Q: A phenylalanine sits exposed on a helix of our target, a YdhG-like domain-containing protein from Flavobacteriales, and a 77-residue minibinder lies across it.

The target: MNLESVIEKRGEHCAEELRFTRNLILSSHLGINESIKYGLPFFSLKRIMAYMDVQKGKPIVAFMNGTKFGELSKELDFTGRKRVGHFSLANLNEKRHEILCALIDVAIEYDLGNH

The starting binder: MSADEQLIALLEEFSKKAGISEEDYNELRRKGLIALEKAQKTGNLKAVVVAGFQFTIKYDKEKGEVKLRVIKLREVN

A model of the two together, with the target as the first chain:
Amino acid sequence: MNLESVIEKRGEHCAEELRFTRNLILSSHLGINESIKYGLPFFSLKRIMAYMDVQKGKPIVAFMNGTKFGELSKELDFTGRKRVGHFSLANLNEKRHEILCALIDVAIEYDLGNH
Amino acid sequence: MSADEQLIALLEEFSKKAGISEEDYNELRRKGLIALEKAQKTGNLKAVVVAGFQFTIKYDKEKGEVKLRVIKLREVN
Repeated sequence: MNLESVIEKRGEHCAEELRFTRNLILSSHLGINESIKYGLPFFSLKRIMAYMDVQKGKPIVAFMNGTKFGELSKELDFTGRKRVGHFSLANLNEKRHEILCALIDVAIEYDLGNH
Repeated sequence: MSADEQLIALLEEFSKKAGISEEDYNELRRKGLIALEKAQKTGNLKAVVVAGFQFTIKYDKEKGEVKLRVIKLREVN
């Protein structure tokens, strides 16, 4: 199962946002592996760092260690979660695109570094 | 310079540097102008994929400026 299968089952209406973000994540570090877990696309370096989902019809990327991103943690939604932060992929303007790139970069740095 | 002209200039500059074929460049220009129209209407970024690159197109309505970000796609196992 791959991203296209997830899109077909859960998020055809979010296909562009999911594909864009997958490409962005994978291009951010050559060592990132993609896998399907629980029917969702997961991304890992040393550990799982992020996954994507469609929740209530809206595409999201979830960062497993989102509370650990310093000021960037403020850009994430932690409702109902202690550590995993969600970022909406809907309606990405230039500012929100820059924030997404920064979140991906800090997630990579966190995964590779000593916590 | 119009938004269309700005995008065309950016795509030509990248395509020349990256060695993108004429056939792929023609596809890129066509898809890019459609994406720019959508970006202008919605205020959201739009991306096109051509020749193994993802081209992200943004329009800054306040400045009348087109911005382009390009990433090289990698194969996934």

How should we read what follows?

A: Every structure and outcome here is computed, so effects on binding are a model's plausible guesses and not measurements. The phenylalanine is the target's F20. Each round alters the best binder so far, called the template, and is compared with it.

Q: Round 1 is T56I, on the binder's second strand, where threonine rests against the target's F20. What happens?

A: The change is predicted to be harmless, but no improvement, so the template stays. Isoleucine keeps F20 and also reaches the target's H97, apparently to little effect.

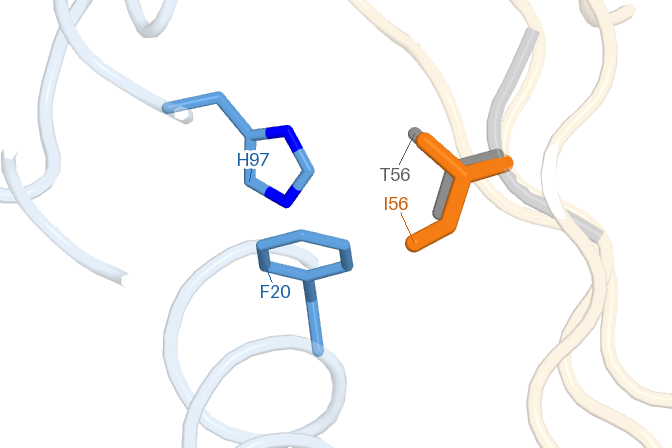
T56I beside F20 and H97, with the old side chain gray, the new one orange and target residues blue. These views use one predicted model apiece and draw its polar contacts as dashes; only those that persist from model to model count as bonds in the text.

Q: What about L73E? This loop leucine touches the target's N23.

A: The modelled interaction holds level, and leucine stays. Glutamate forms a salt bridge with the target's R19 and a hydrogen bond with N23. The binder's V49 gains R19 while its A47 loses F20, so gains and losses may cancel.

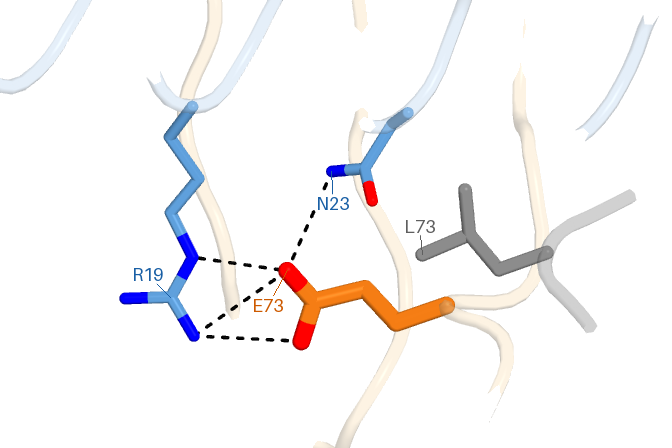
L73E with the target's R19 and N23.

Q: Round 3 pairs Q54I with L73F. Q54, on the second strand, touches the target's F20 and hydrogen-bonds to N23, which L73 also contacts.

A: The modelled interaction gets weaker, and the pair is dropped. The binder can no longer be placed reliably. Isoleucine cannot make glutamine's hydrogen bond, which may matter, but either change could be responsible.

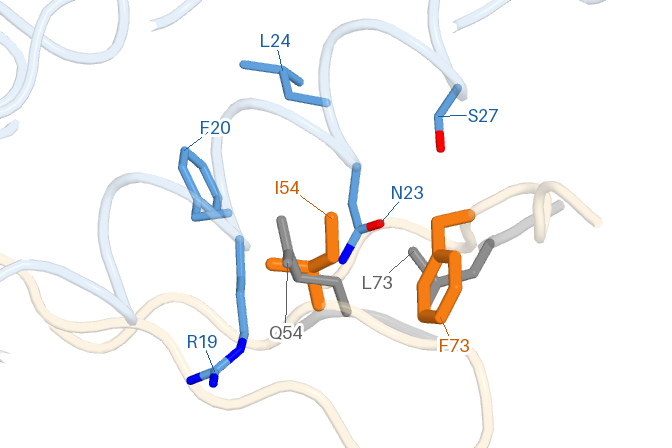
Q54I and L73F near the target's R19, F20, N23, L24 and S27.

Q: And L45R with R74N, both in loops? L45 nestles against the target's F20, L92 and H97, sharing a backbone hydrogen bond with L92. R74 hydrogen-bonds to the target's backbone at L26, H29, L30 and I32.

A: Together they are predicted to be harmful, and neither is kept. The binder's position becomes uncertain. Charge may suit the largely nonpolar patch poorly, and asparagine may be too short for those backbone bonds; this round cannot separate the two.

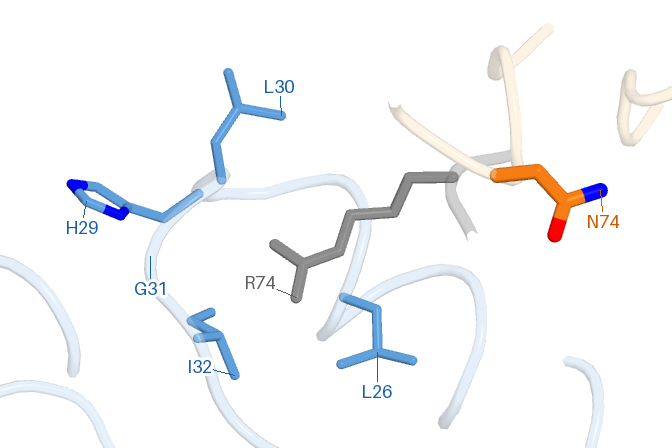
R74N, overlaid on the template's pose, with the target's L26, H29, L30, G31 and I32.

Q: Round 5 is L45I, replacing that same leucine against the target's F20, L92 and H97.

A: The modelled interaction gets much stronger, and this becomes the template. Isoleucine has the same partners and the same backbone bond, so the contacts do not explain the gain. Branching nearer the backbone might steady the loop or improve the fit.

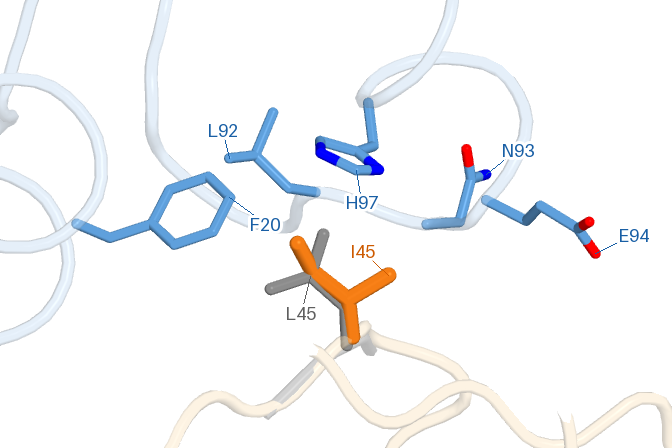
L45I among the target's F20, L92, N93, E94 and H97.

Q: How does R74Y fare? Besides its backbone bonds, the arginine now lies against the target's L26, S27 and L30.

A: It is predicted to be very harmful, so arginine stays. No dependable binding arrangement emerges. Arginine can donate hydrogen bonds to several carbonyls where a helix runs into a loop, which tyrosine's hydroxyl probably cannot match.

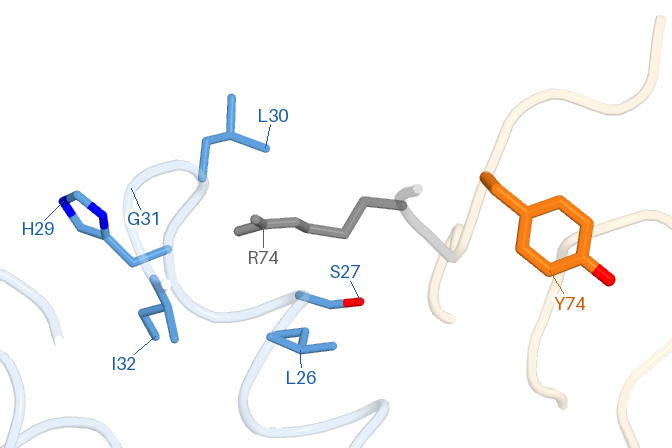
R74Y, overlaid on the template's pose, beside the target's L26, S27 and H29 through I32.

Q: Round 7 is K67L, on the third strand, where lysine forms a salt bridge with the target's E94.

A: The modelled interaction gets far weaker, and the change is discarded. Leucine only grazes E94. The binder's K58 picks up a salt bridge with the target's E98, but this seemingly fails to replace the lost charge pairing.

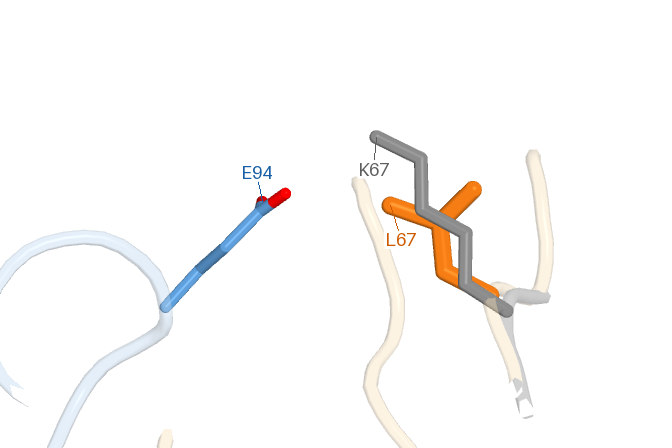
K67L beside the target's E94.

Q: What of A47W, on the first strand? Alanine touches the target's F20.

A: This is predicted to be helpful and joins the template. Tryptophan spreads over the target's E16, E17 and F20, and covering more of the helix is the likely benefit. The binder's T56 gains the target's H97 and its R69 gains C101, although its K46 loses a salt bridge with E16.

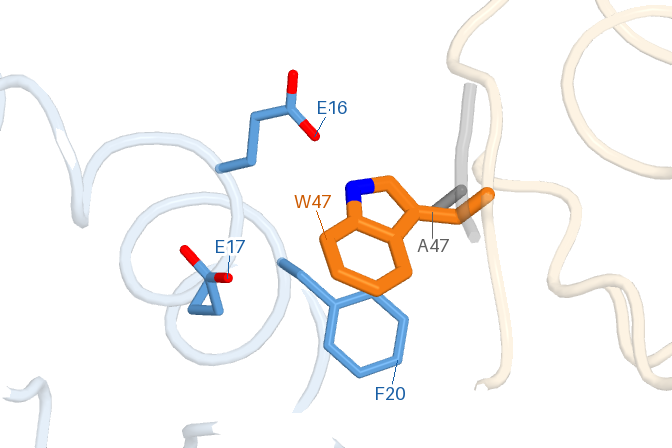
A47W against the target's E16, E17 and F20.

Q: Round 9 returns to T56I, with threonine now touching both the target's F20 and H97.

A: Again the modelled interaction is about the same, and the template is unaltered. Isoleucine keeps both partners, while the binder's R69 loses C101. Either branched side chain seems to fit.

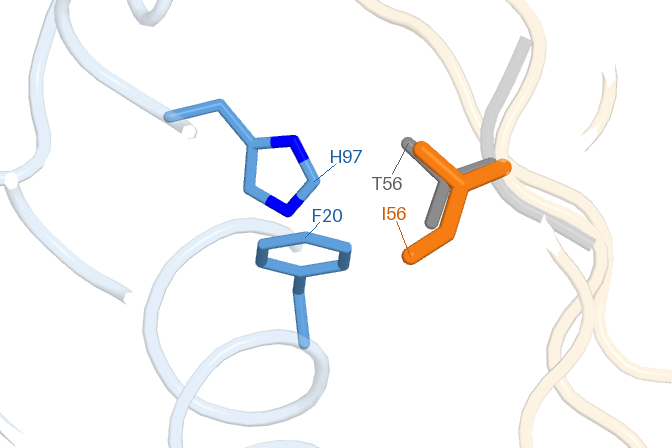
T56I with the target's F20 and H97.

Q: And N44R? This loop asparagine lies against the target's N91 and L92.

A: It is predicted to be harmless, with no gain to carry forward. Arginine touches N91 and hydrogen-bonds to it, while the binder's I45 gains the target's N93 and its V76 gains L26. The position appears to have room for a longer polar residue.

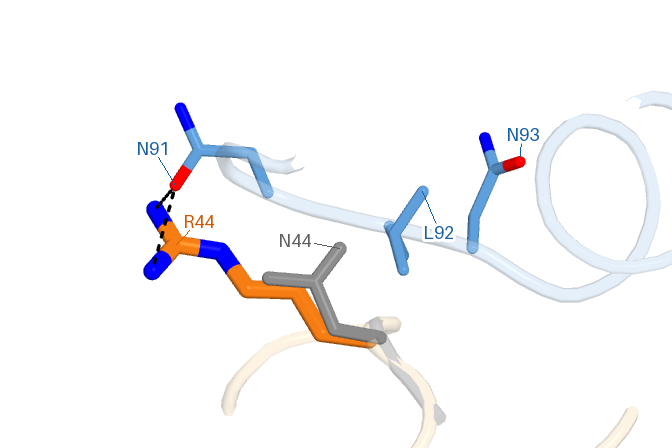
N44R near the target's N91, L92 and N93.

Q: Round 11 is R74K, at the arginine bonded to the target's backbone from L26 to I32.

A: The modelled interaction gets weaker, so R74 remains. Lysine still touches L26 and bonds to the backbone of L30 and I32, but loses the bonds to L26 and H29. Positive charge alone seems insufficient without arginine's broad, forked tip.

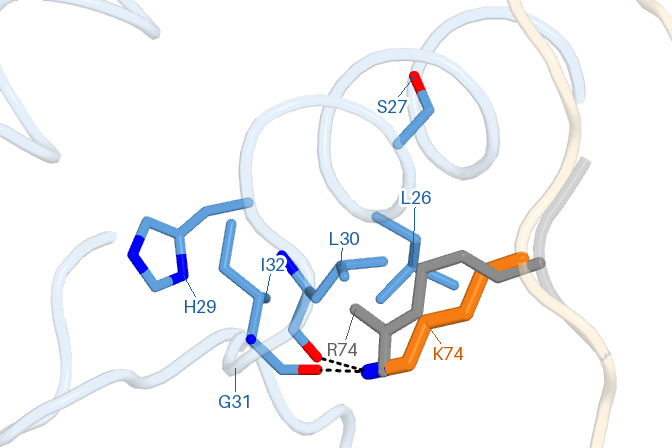
R74K with the target's L26, S27 and H29 through I32.

Q: What does K72N do? This third-strand lysine just brushes the target's S27.

A: It is predicted to be harmful and is left out. Asparagine makes no lasting target contact. The binder's V76 gains L26 and S27, but its T56 loses H97, its R69 loses C101, and its R74 loses the bond to L26. The effect may be indirect, through a shift in how the binder sits.

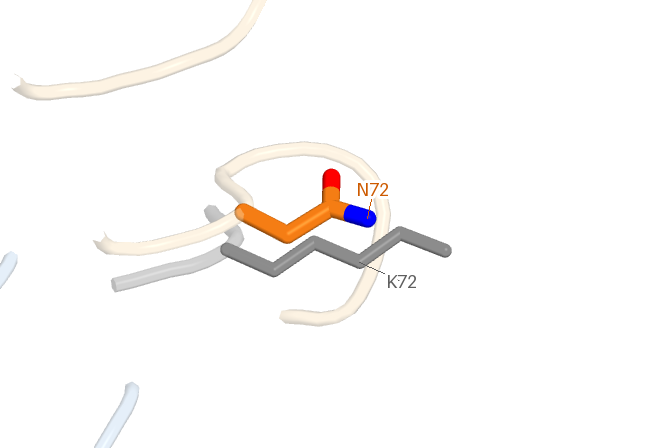
K72N, with no target residue close enough to be drawn.

Q: Round 13 combines I45A with R74K. I45 contacts the target's F20, L92 and H97, and R74 holds the backbone around L30.

A: The modelled interaction gets much weaker, and both are rejected. The prediction settles on no trustworthy placement. R74K alone costs less, which suggests that alanine adds to the damage by leaving the nonpolar patch underfilled.

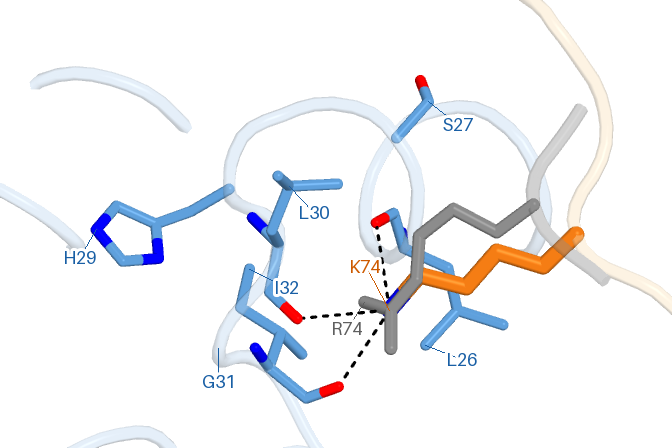
R74K beside the target's L26, S27 and H29 through I32.

Q: How about W47I? Tryptophan covers the target's E16, E17 and F20.

A: That is predicted to be very harmful, and tryptophan stays. Isoleucine reaches only F20. The binder's K67 gains contact with E94, but its T56 loses F20 and its K58 loses a hydrogen bond to H97. With alanine also inferior, the broad ring probably matters more than nonpolar character alone.

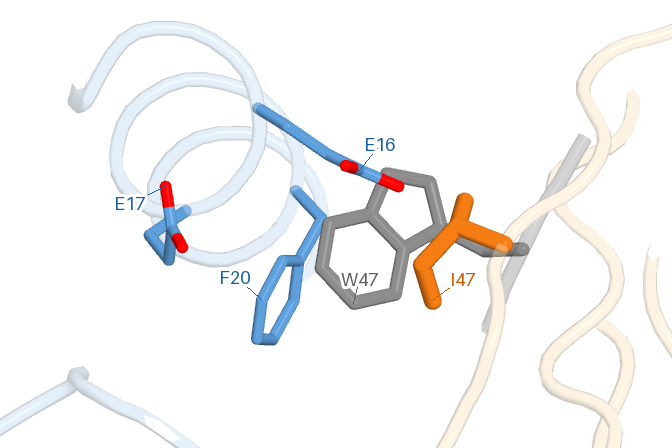
W47I with the target's E16, E17 and F20.

Q: Round 15 is V76A, near the binder's tail, where valine skims the target's R22.

A: The modelled interaction hardly changes, so valine is retained. Alanine touches the target's L26 instead. This edge position seems to contribute little.

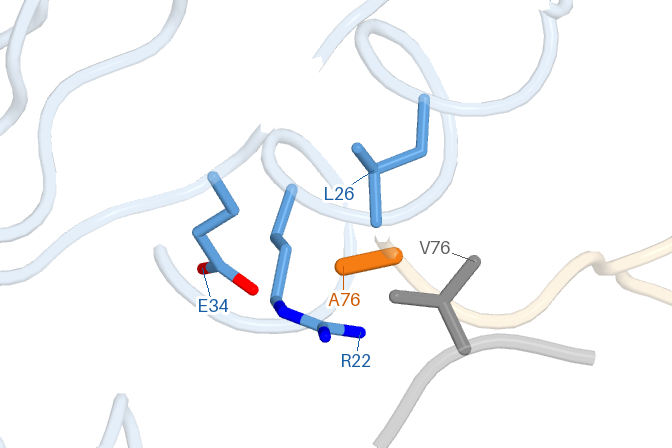
V76A near the target's R22, L26 and E34.

Q: And Q54L? Glutamine lies against the target's F20 and N23, hydrogen-bonding to N23 and to the F20 backbone.

A: The modelled interaction gets far weaker, and glutamine stays. Where the binder sits becomes unclear. Leucine is similar in size but cannot make those bonds, so a polar tip is probably needed, consistent with the round containing Q54I.

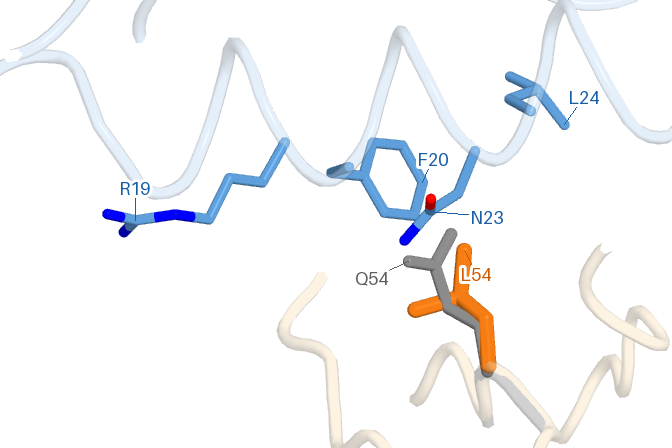
Q54L, overlaid on the template's pose, with the target's R19, F20, N23 and L24.

Q: Round 17 joins T56I with K58S on the second strand. T56 touches the target's F20 and H97; K58 touches E94 and H97, hydrogen-bonding to the latter.

A: The pair is predicted to be helpful, and both enter the template. I56 keeps threonine's partners, S58 hydrogen-bonds to E94, and the binder's R69 trades C101 for salt bridges with the target's E94 and E98. Serine may make room for that arginine. Since T56I alone is neutral, K58S probably contributes, though it may need the isoleucine beside it.

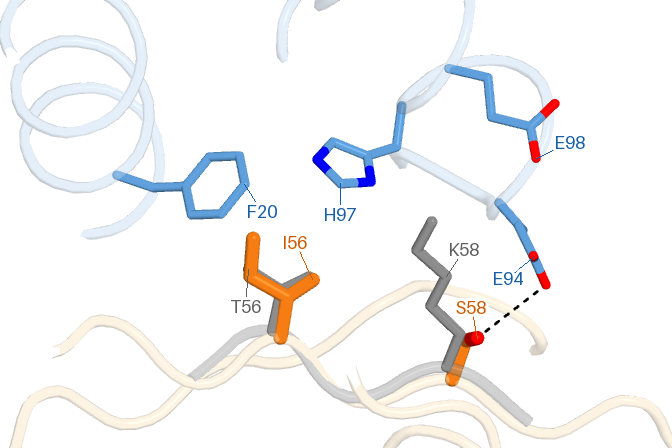
T56I and K58S with the target's F20, E94, H97 and E98.

Q: What about I45A with L73Y? I45 sits against the target's F20, L92 and H97, and L73 against N23.

A: The modelled interaction gets much weaker, so neither is adopted. No convincing arrangement is found. This echoes the earlier pair containing I45A, but tyrosine's bulk could also be at fault.

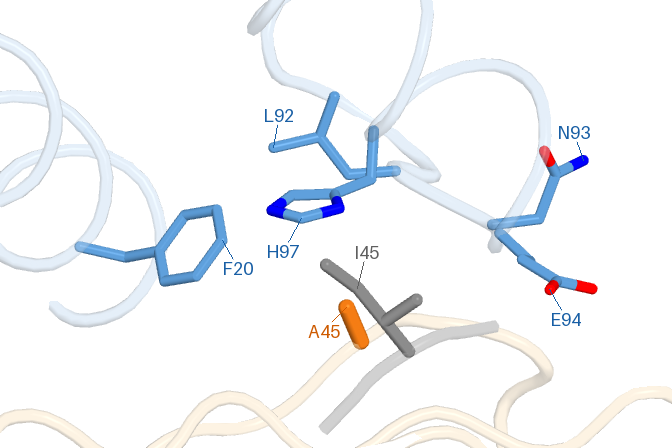
I45A among the target's F20, L92, N93, E94 and H97.

Q: Round 19 is N44H with R69L. N44 touches the target's N91 and L92 and hydrogen-bonds to N91. R69, on the third strand, touches H97 and forms salt bridges with E94 and E98.

A: These are predicted to be very harmful together, and the template stands. Histidine touches N91 without the bond, and leucine scarcely reaches H97. The binder's S58 loses its E94 bond, while its I45 gains N93. The lost salt bridges are a plausible cause, but neither change is isolated.

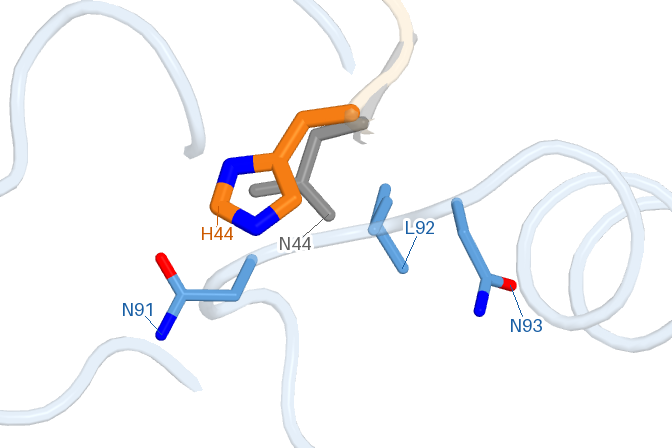
N44H beside the target's N91, L92 and N93.

Q: Which design is best overall?

A: The template from round 17, carrying L45I, A47W, T56I and K58S. Its modelled interaction is much stronger than the starting binder's, and its interface is predicted with confidence.

Its sequence: MSADEQLIALLEEFSKKAGISEEDYNELRRKGLIALEKAQKTGNIKWVVVAGFQFIISYDKEKGEVKLRVIKLREVN

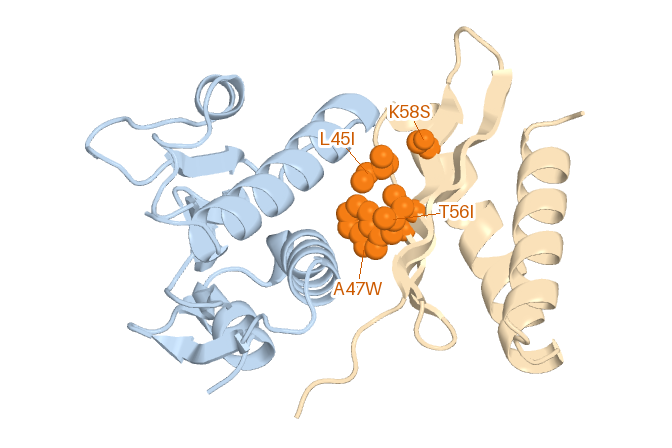
The final complex, with the target pale blue, the binder pale orange and side chains that differ from the start as orange spheres.

Q: So what does this target want from a binder?

A: The predictions favor nonpolar cover around the target's F20: isoleucine at binder position 45, reaching L92 and H97, and tryptophan at 47, extending over E16 and E17. Threonine or isoleucine serves at 56.

Around that core, they favor glutamine at 54 for the target's N23 and F20 backbone, and arginine at 74 for the backbone from L26 to I32. The acidic E94 and E98 appear to want a positive partner: K67 meets E94 in earlier templates, and R69 meets both once S58 and I56 are present.

Binder positions 44, 73 and 76 each tolerate a substitution without predicted gain. The predictions argue against smaller residues at 47 and probably 45, replacing Q54 or R74, putting leucine in place of a charge that pairs with E94, and assuming that a marginal contact such as K72 is free to change.